Q: The starting design is an antibody Fv against a ComN-like post-transcriptional regulator from Erysipelotrichaceae.

Target: MESLDLKNKQIQLTLMLKLQQLQREQLPGLNYKNLEDVMQKLVWKRNQPKTLHEAVNDILSLSADQIVRFLSKQAIIEGYHQELSEFSDLIGGRNV

Starting design: VH: EVQLQESGPSLVKPSQTLSLTCSVTGDSITSGFWSWIRKFPGNKLEYMGYILNFGIKNYHPSLKSRISITRDTSKNQYYLQLNSVTTEDTATYYCARGLLDYWGQGTSVTVSS VL: DIVLTQSPATLSVTPGDSVSLSCRASQSVDVFLHWYQQKSHESPRLLIKYASLRFSGIPSRFSGSGSGTDFTLSINSVETEDFGMYFCQQLDDLPWTFGGGTKLEIK

The two are predicted to dock like this:
């Protein structure tokens, strides 16, 4: 049984085709890593596909609006974690 | 160090296109968020939209049909285009970096016959 | 859209007073809320990031607290340079929105 994740070759092919479609039509700056992140961290985080057909449908149904919303939120969250790391260093970095 | 400067017309006629330029120094616009915000008479602020890494864009839904944000990375500039303006688009327009940590000085735009 | 309601609309104080400005969100925005100051004839200035993290160069008399739906900006011992407009902004869900502002004015 082949796993239904980002290592599956048929899923990878579907993602490449979806990426080319999105780049041509709506998101010319989108890259493959962006699309992987959306699938792993948004679409499949709490809803793993049970069949290849479901996985392919999930990828092909993904909208540009969903991608933009997720990538924007990811950047905000990453900024927050970076700020927390810097803030924690200032507080916890006392010379005691 | 990071500076943003808006430029463009201060008066635009109804139904025309408002075009503004933001010139950025001290940082590269190729990464992060680069935003347009406007402040209406009466101190209401509206986040109009942004351009993100690799040219990914997002627009306020009420503006989506008539707004365009673009960039020229070789000039380190990004642009606002707002089509079919009305008097309700009269505002001070700001460009701003990222999480709005650096703002331009703002440019006042009046839409009037 | 997430609505941010700021109160009071106007706050009249004497320099040296300590004040609290409220921002309430129509739904949880977690900690993804920023505070800005705008003085007359100036651009907005970022004060507080992510509800409670003071931006570089902002005096320690400014502080932020809260999460979810209720947020507070506190100014300990208001100085004359602090008078102006204060706005909150959420970055939790698109479209990102601002509050209506609180005017801090001299009594």

How does it sit?

A: Mainly along the target's helical stretch from Val68 to Glu83. The heavy chain lies around Val68 and Ser72, both chains meet Ile76, and the light chain covers Tyr80 and pairs charges with Arg69, Lys73 and Glu83. H: and L: mark the antibody chains, each numbered sequentially; target residues have no prefix. All structures and binding effects here are computed, not measured. Each variant is compared with the reference, the best design so far.

Q: H:Leu99 grazes Ile76, while L:Asp92 makes a salt bridge and backbone hydrogen bond with Lys73. Do H:Leu99Glu and L:Asp92Arg together gain or lose predicted affinity?

A: They lose a great deal, and no reliable pose emerges. Arginine may repel Lys73, and glutamate may suit hydrophobic Ile76 poorly, but their effects cannot be separated.

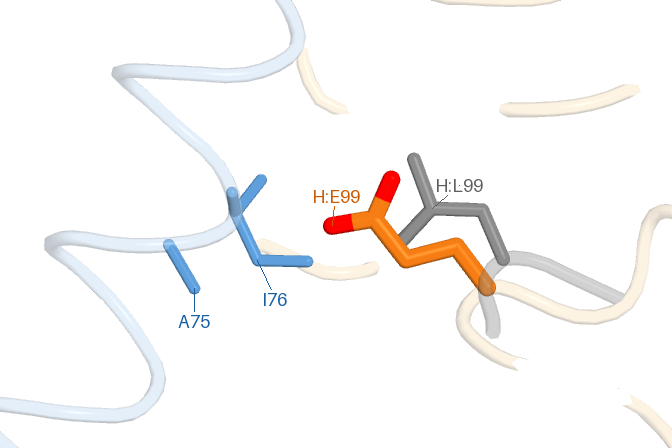
H:Leu99Glu near Ala75 and Ile76, overlaid on the reference pose, with the old side chain gray, the new one orange and target residues blue. Only one of the repeated predictions is pictured each time, with dashes for its possible hydrogen bonds; the text counts only contacts that most of the models share.

Q: L:Val31 rests against Tyr80, and L:Leu91 against Ile76. Would L:Val31Ile with L:Leu91Ser bind any differently?

A: Essentially no differently, by prediction. Both contacts persist, suggesting that L:91 can do without a large hydrophobic side chain.

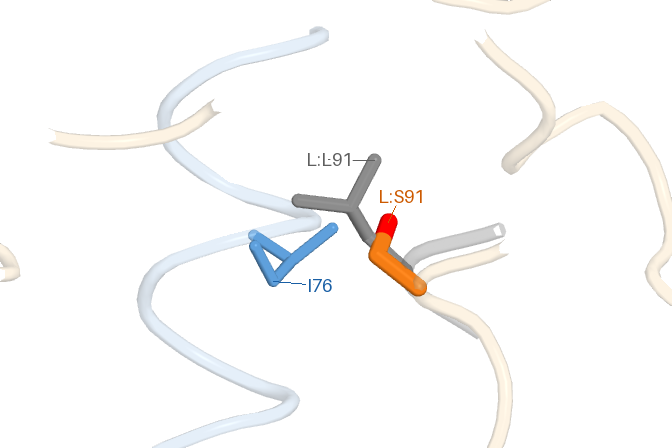
L:Leu91Ser beside Ile76.

Q: H:Phe33 lies against Ser72, Ala75 and Ile76. Is H:Phe33Ala with L:Leu91Met, also at Ile76, beneficial, detrimental or neutral?

A: Strongly detrimental in the prediction, with the pose uncertain. Losing the ring probably leaves a gap against the helix, though methionine may contribute.

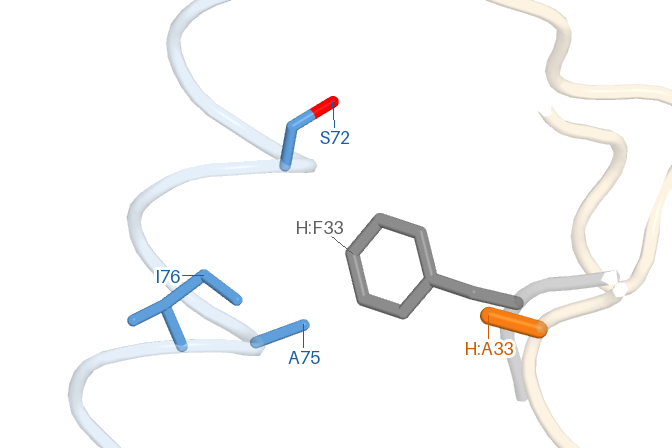
H:Phe33Ala overlaid on the reference pose, with Ser72, Ala75 and Ile76.

Q: H:Tyr50 hydrogen-bonds to Ser72, and the framework residue L:Lys49 forms a salt bridge with Glu83. What happens to affinity with H:Tyr50Thr and L:Lys49Tyr?

A: Predicted affinity falls, and the placement is unclear. Threonine may be too short to reach Ser72, and tyrosine lacks the charge to pair with Glu83.

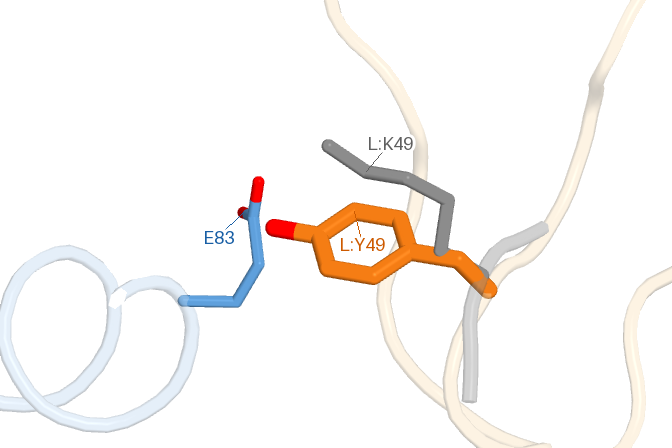
L:Lys49Tyr near Glu83, overlaid on the reference pose.

Q: H:Leu52 has no consistent target contact. Would H:Leu52Lys alter binding?

A: Yes, predicted binding is far weaker, with no dependable pose. The position lies near Leu71, so the cost may come from burying a charge there.

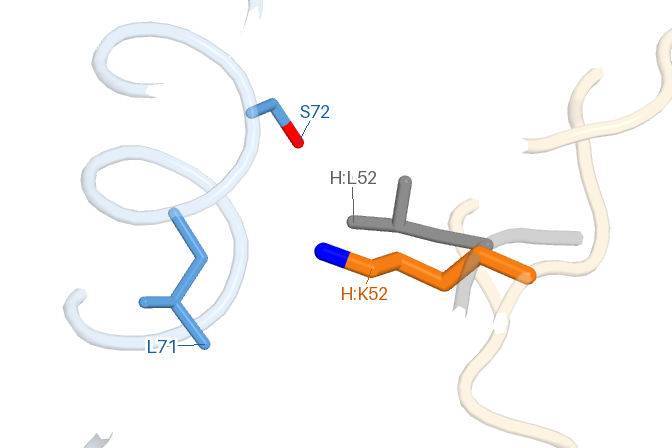
H:Leu52Lys overlaid on the reference pose, with Leu71 and Ser72.

Q: H:Asn58 touches Val68. Which label fits H:Asn58Leu combined with L:Lys49Tyr, at the Glu83 salt bridge?

A: Detrimental, as modelled, and the pose is unresolved. Both variants containing L:Lys49Tyr fare worse, which points toward the salt bridge without isolating it.

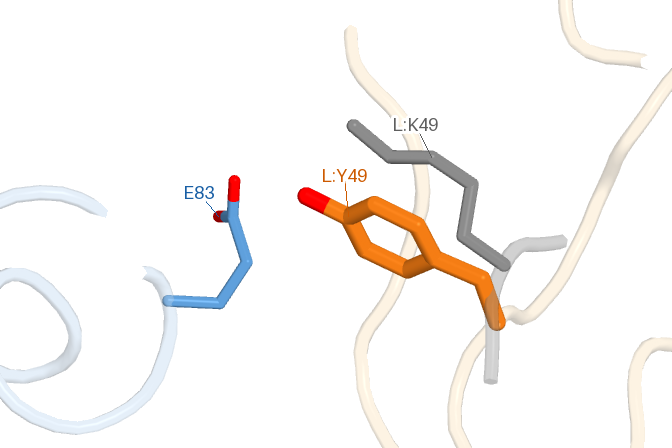
L:Lys49Tyr beside Glu83.

Q: H:Phe33Gly removes the ring at Ser72, Ala75 and Ile76, and H:Leu52Ile changes a residue without a stable contact. Is affinity gained or lost?

A: A large loss is predicted, with no trustworthy pose. As with alanine, the missing ring is a plausible cause, although isoleucine's branching could also matter.

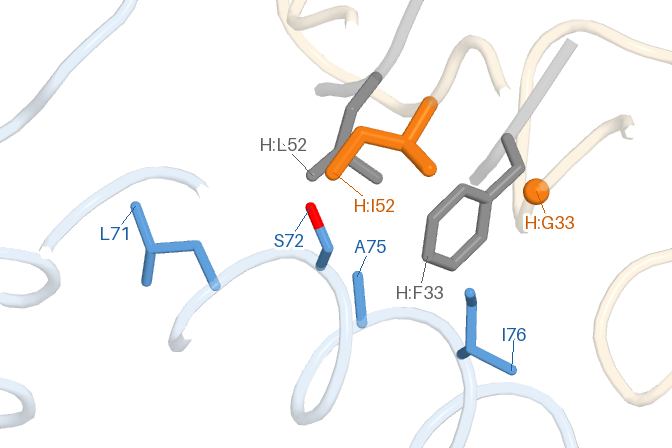
H:Phe33Gly and H:Leu52Ile with Leu71, Ser72, Ala75 and Ile76.

Q: Would L:Val31Met, at the Tyr80 contact, make a difference?

A: Essentially none to predicted binding. Methionine also leans on Tyr80, and its extra length apparently adds little.

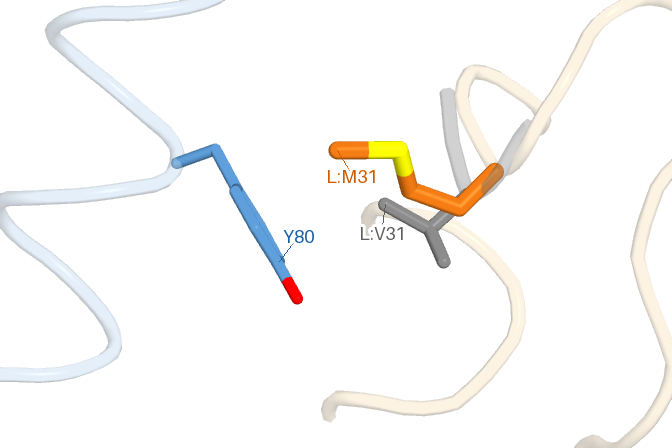
L:Val31Met beside Tyr80.

Q: L:Tyr50 hydrogen-bonds to the backbone of Ile76 and Tyr80 and lies against Gly79, Tyr80 and Glu83. How would you label L:Tyr50Leu with L:Asp92Glu, at the Lys73 salt bridge?

A: Detrimental by prediction, without a settled pose. Leucine cannot supply tyrosine's hydrogen bonds, while glutamate keeps the charge but may misplace it. The starting design is still the reference.

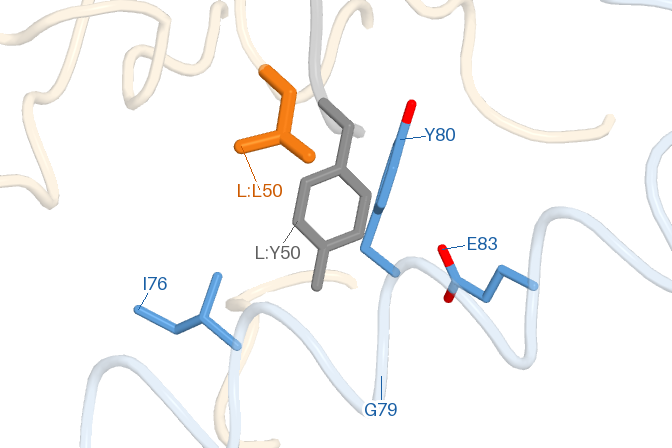
L:Tyr50Leu with Ile76, Gly79, Tyr80 and Glu83.

Q: H:Trp34 makes no consistent target contact. Does H:Trp34Ser gain or lose affinity?

A: It gains greatly in predicted affinity and becomes the reference. Serine makes no lasting contact either, and L:Leu91 slips off Ile76, so the contacts do not explain the gain. Removing bulk next to H:Phe33 may let the loop settle differently.

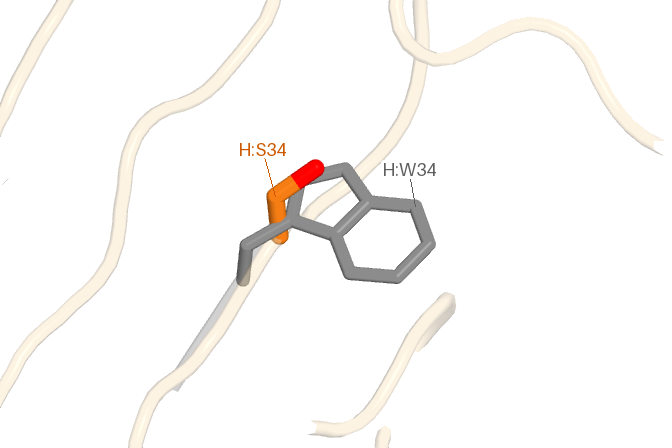
H:Trp34Ser, with no target residue close enough to be drawn.

Q: In this reference H:Leu99 presses on Ile76, and H:Gly55 has no regular target contact. Would H:Gly55Asp with H:Leu99Ala bind differently?

A: Yes, more strongly in the model, and both replacements are carried forward. Aspartate makes no regular contact and alanine only brushes Ile76. L:Leu91 regains Ile76, while H:Asn58 leaves Val68. The packing around Ile76 may be easier, but neither replacement can be credited alone.

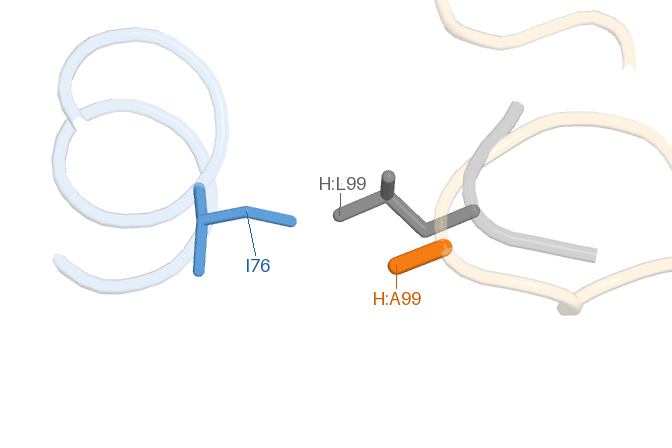
H:Leu99Ala beside Ile76.

Q: Is L:Val31Ile by itself, at the Tyr80 contact, beneficial, detrimental or neutral?

A: Predicted to be neutral. Isoleucine keeps that contact, though L:Phe32 loses its own with Tyr80. The position seems tolerant of different hydrophobic side chains.

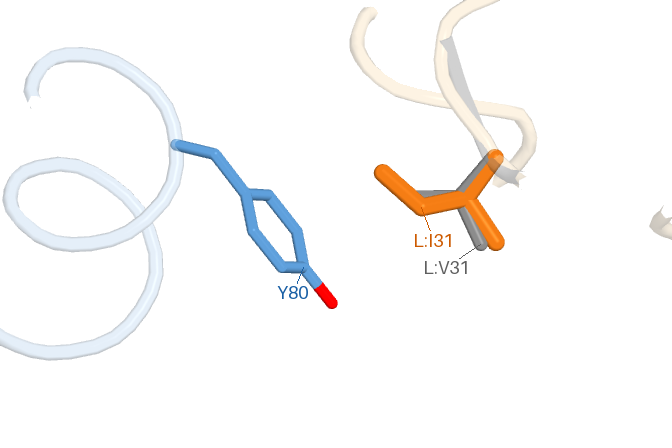
L:Val31Ile beside Tyr80.

Q: H:Phe33 still spans Ser72, Ala75 and Ile76. Which way does affinity go with H:Phe33Trp?

A: Down, by prediction. Tryptophan keeps Ser72 and Ala75 but misses Ile76. H:Asn58 regains Val68, but packing is lost between H:Phe54 and Asn34, H:Ile56 and Leu71, and L:Lys49 and Glu83. The larger ring probably shifts the fit.

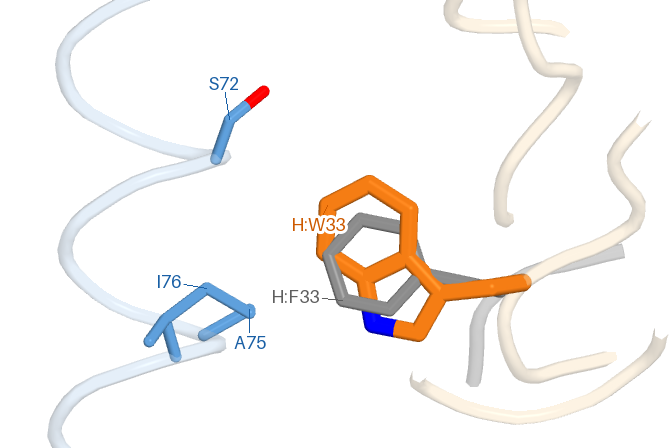
H:Phe33Trp with Ser72, Ala75 and Ile76.

Q: L:Lys49 pairs with Glu83, while L:Leu94 rests on Arg69 and hydrogen-bonds to it through the backbone. Would L:Lys49Glu with L:Leu94Tyr change binding?

A: Yes, it is expected to be much weaker, and no clear pose forms. Glutamate likely repels Glu83, and tyrosine may crowd Arg69.

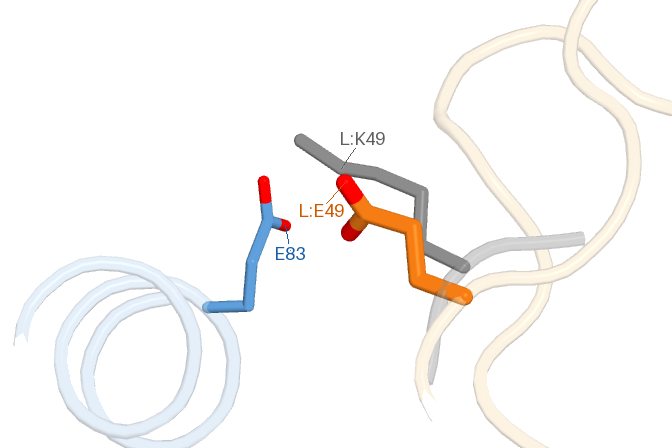
L:Lys49Glu near Glu83, overlaid on the reference pose.

Q: H:Tyr50 hydrogen-bonds to Ser72, and H:Leu52 now skims Leu71, Ser72 and Ala75. What label suits H:Tyr50His with H:Leu52Met?

A: Beneficial in the prediction, making this the reference. Histidine preserves the hydrogen bond, methionine settles against Leu71 and Ser72, and H:Asn58 returns to Val68. A flexible, uncharged side chain may fill the space that lysine suits poorly, though histidine could share the credit.

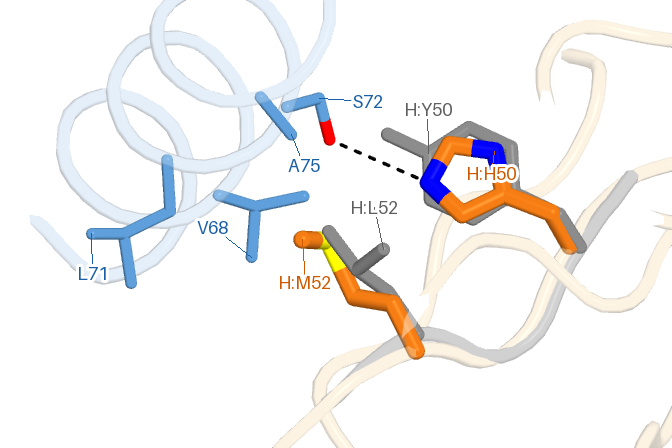
H:Leu52Met and H:Tyr50His with Val68, Leu71, Ser72 and Ala75.

Q: L:Asp92 holds Lys73 and L:Leu94 holds Arg69, each with a backbone hydrogen bond. Do L:Asp92Gln and L:Leu94His gain or lose affinity?

A: They lose predicted affinity. Glutamine keeps the backbone bond but trades the salt bridge for a hydrogen bond. Histidine touches Arg69 without the backbone bond, and L:Asp93 loses its salt bridge to Arg69. New contacts of H:Ile56 with Leu30, H:Asn58 with Ser72 and H:Lys64 with Asp65 apparently do not compensate.

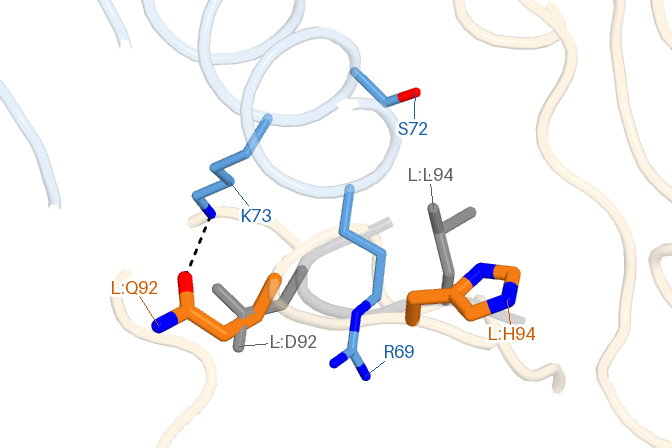
L:Leu94His and L:Asp92Gln with Arg69, Ser72 and Lys73.

Q: Which design is best overall?

A: The one carrying H:Trp34Ser, H:Tyr50His, H:Leu52Met, H:Gly55Asp and H:Leu99Ala, with the light chain unchanged. It has a confidently modelled interface and is predicted to bind far better than the start.

Final design: VH: EVQLQESGPSLVKPSQTLSLTCSVTGDSITSGFSSWIRKFPGNKLEYMGHIMNFDIKNYHPSLKSRISITRDTSKNQYYLQLNSVTTEDTATYYCARGALDYWGQGTSVTVSS VL: DIVLTQSPATLSVTPGDSVSLSCRASQSVDVFLHWYQQKSHESPRLLIKYASLRFSGIPSRFSGSGSGTDFTLSINSVETEDFGMYFCQQLDDLPWTFGGGTKLEIK

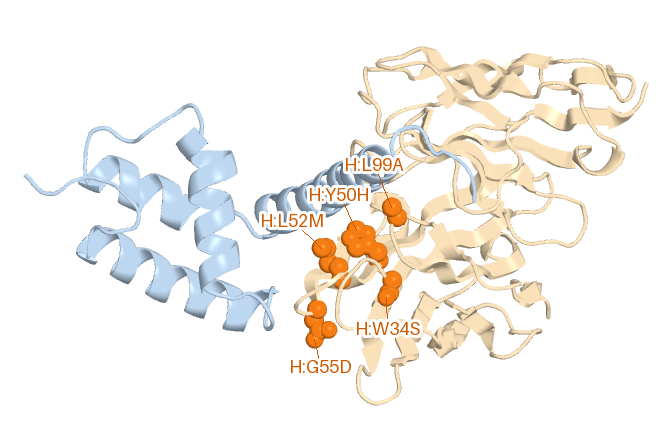
The final complex, with the target pale blue, the binder pale orange and side chains that differ from the start as orange spheres.

Q: What does this target want from a binder?

A: The predictions favor a close fit along the helix, with matching charges around it. That means phenylalanine at H:33 across Ser72, Ala75 and Ile76, a hydrogen-bonding ring at H:50 for Ser72, and a flexible hydrophobic residue at H:52 for Leu71. They also favor serine at H:34 and, as a pair, alanine at H:99 with aspartate at H:55.

In the light chain, the favored design keeps L:Phe32 and L:Tyr50 against Ile76 and Tyr80, L:Lys49 opposite Glu83, L:Asp92 opposite Lys73, and L:Asp93 and L:Leu94 at Arg69. L:31 and L:91 appear more forgiving.

The predictions argue against tryptophan at H:33 and lysine at H:52. They also discourage shrinking H:33 or removing or reversing the paired charges, though that evidence comes from combined replacements.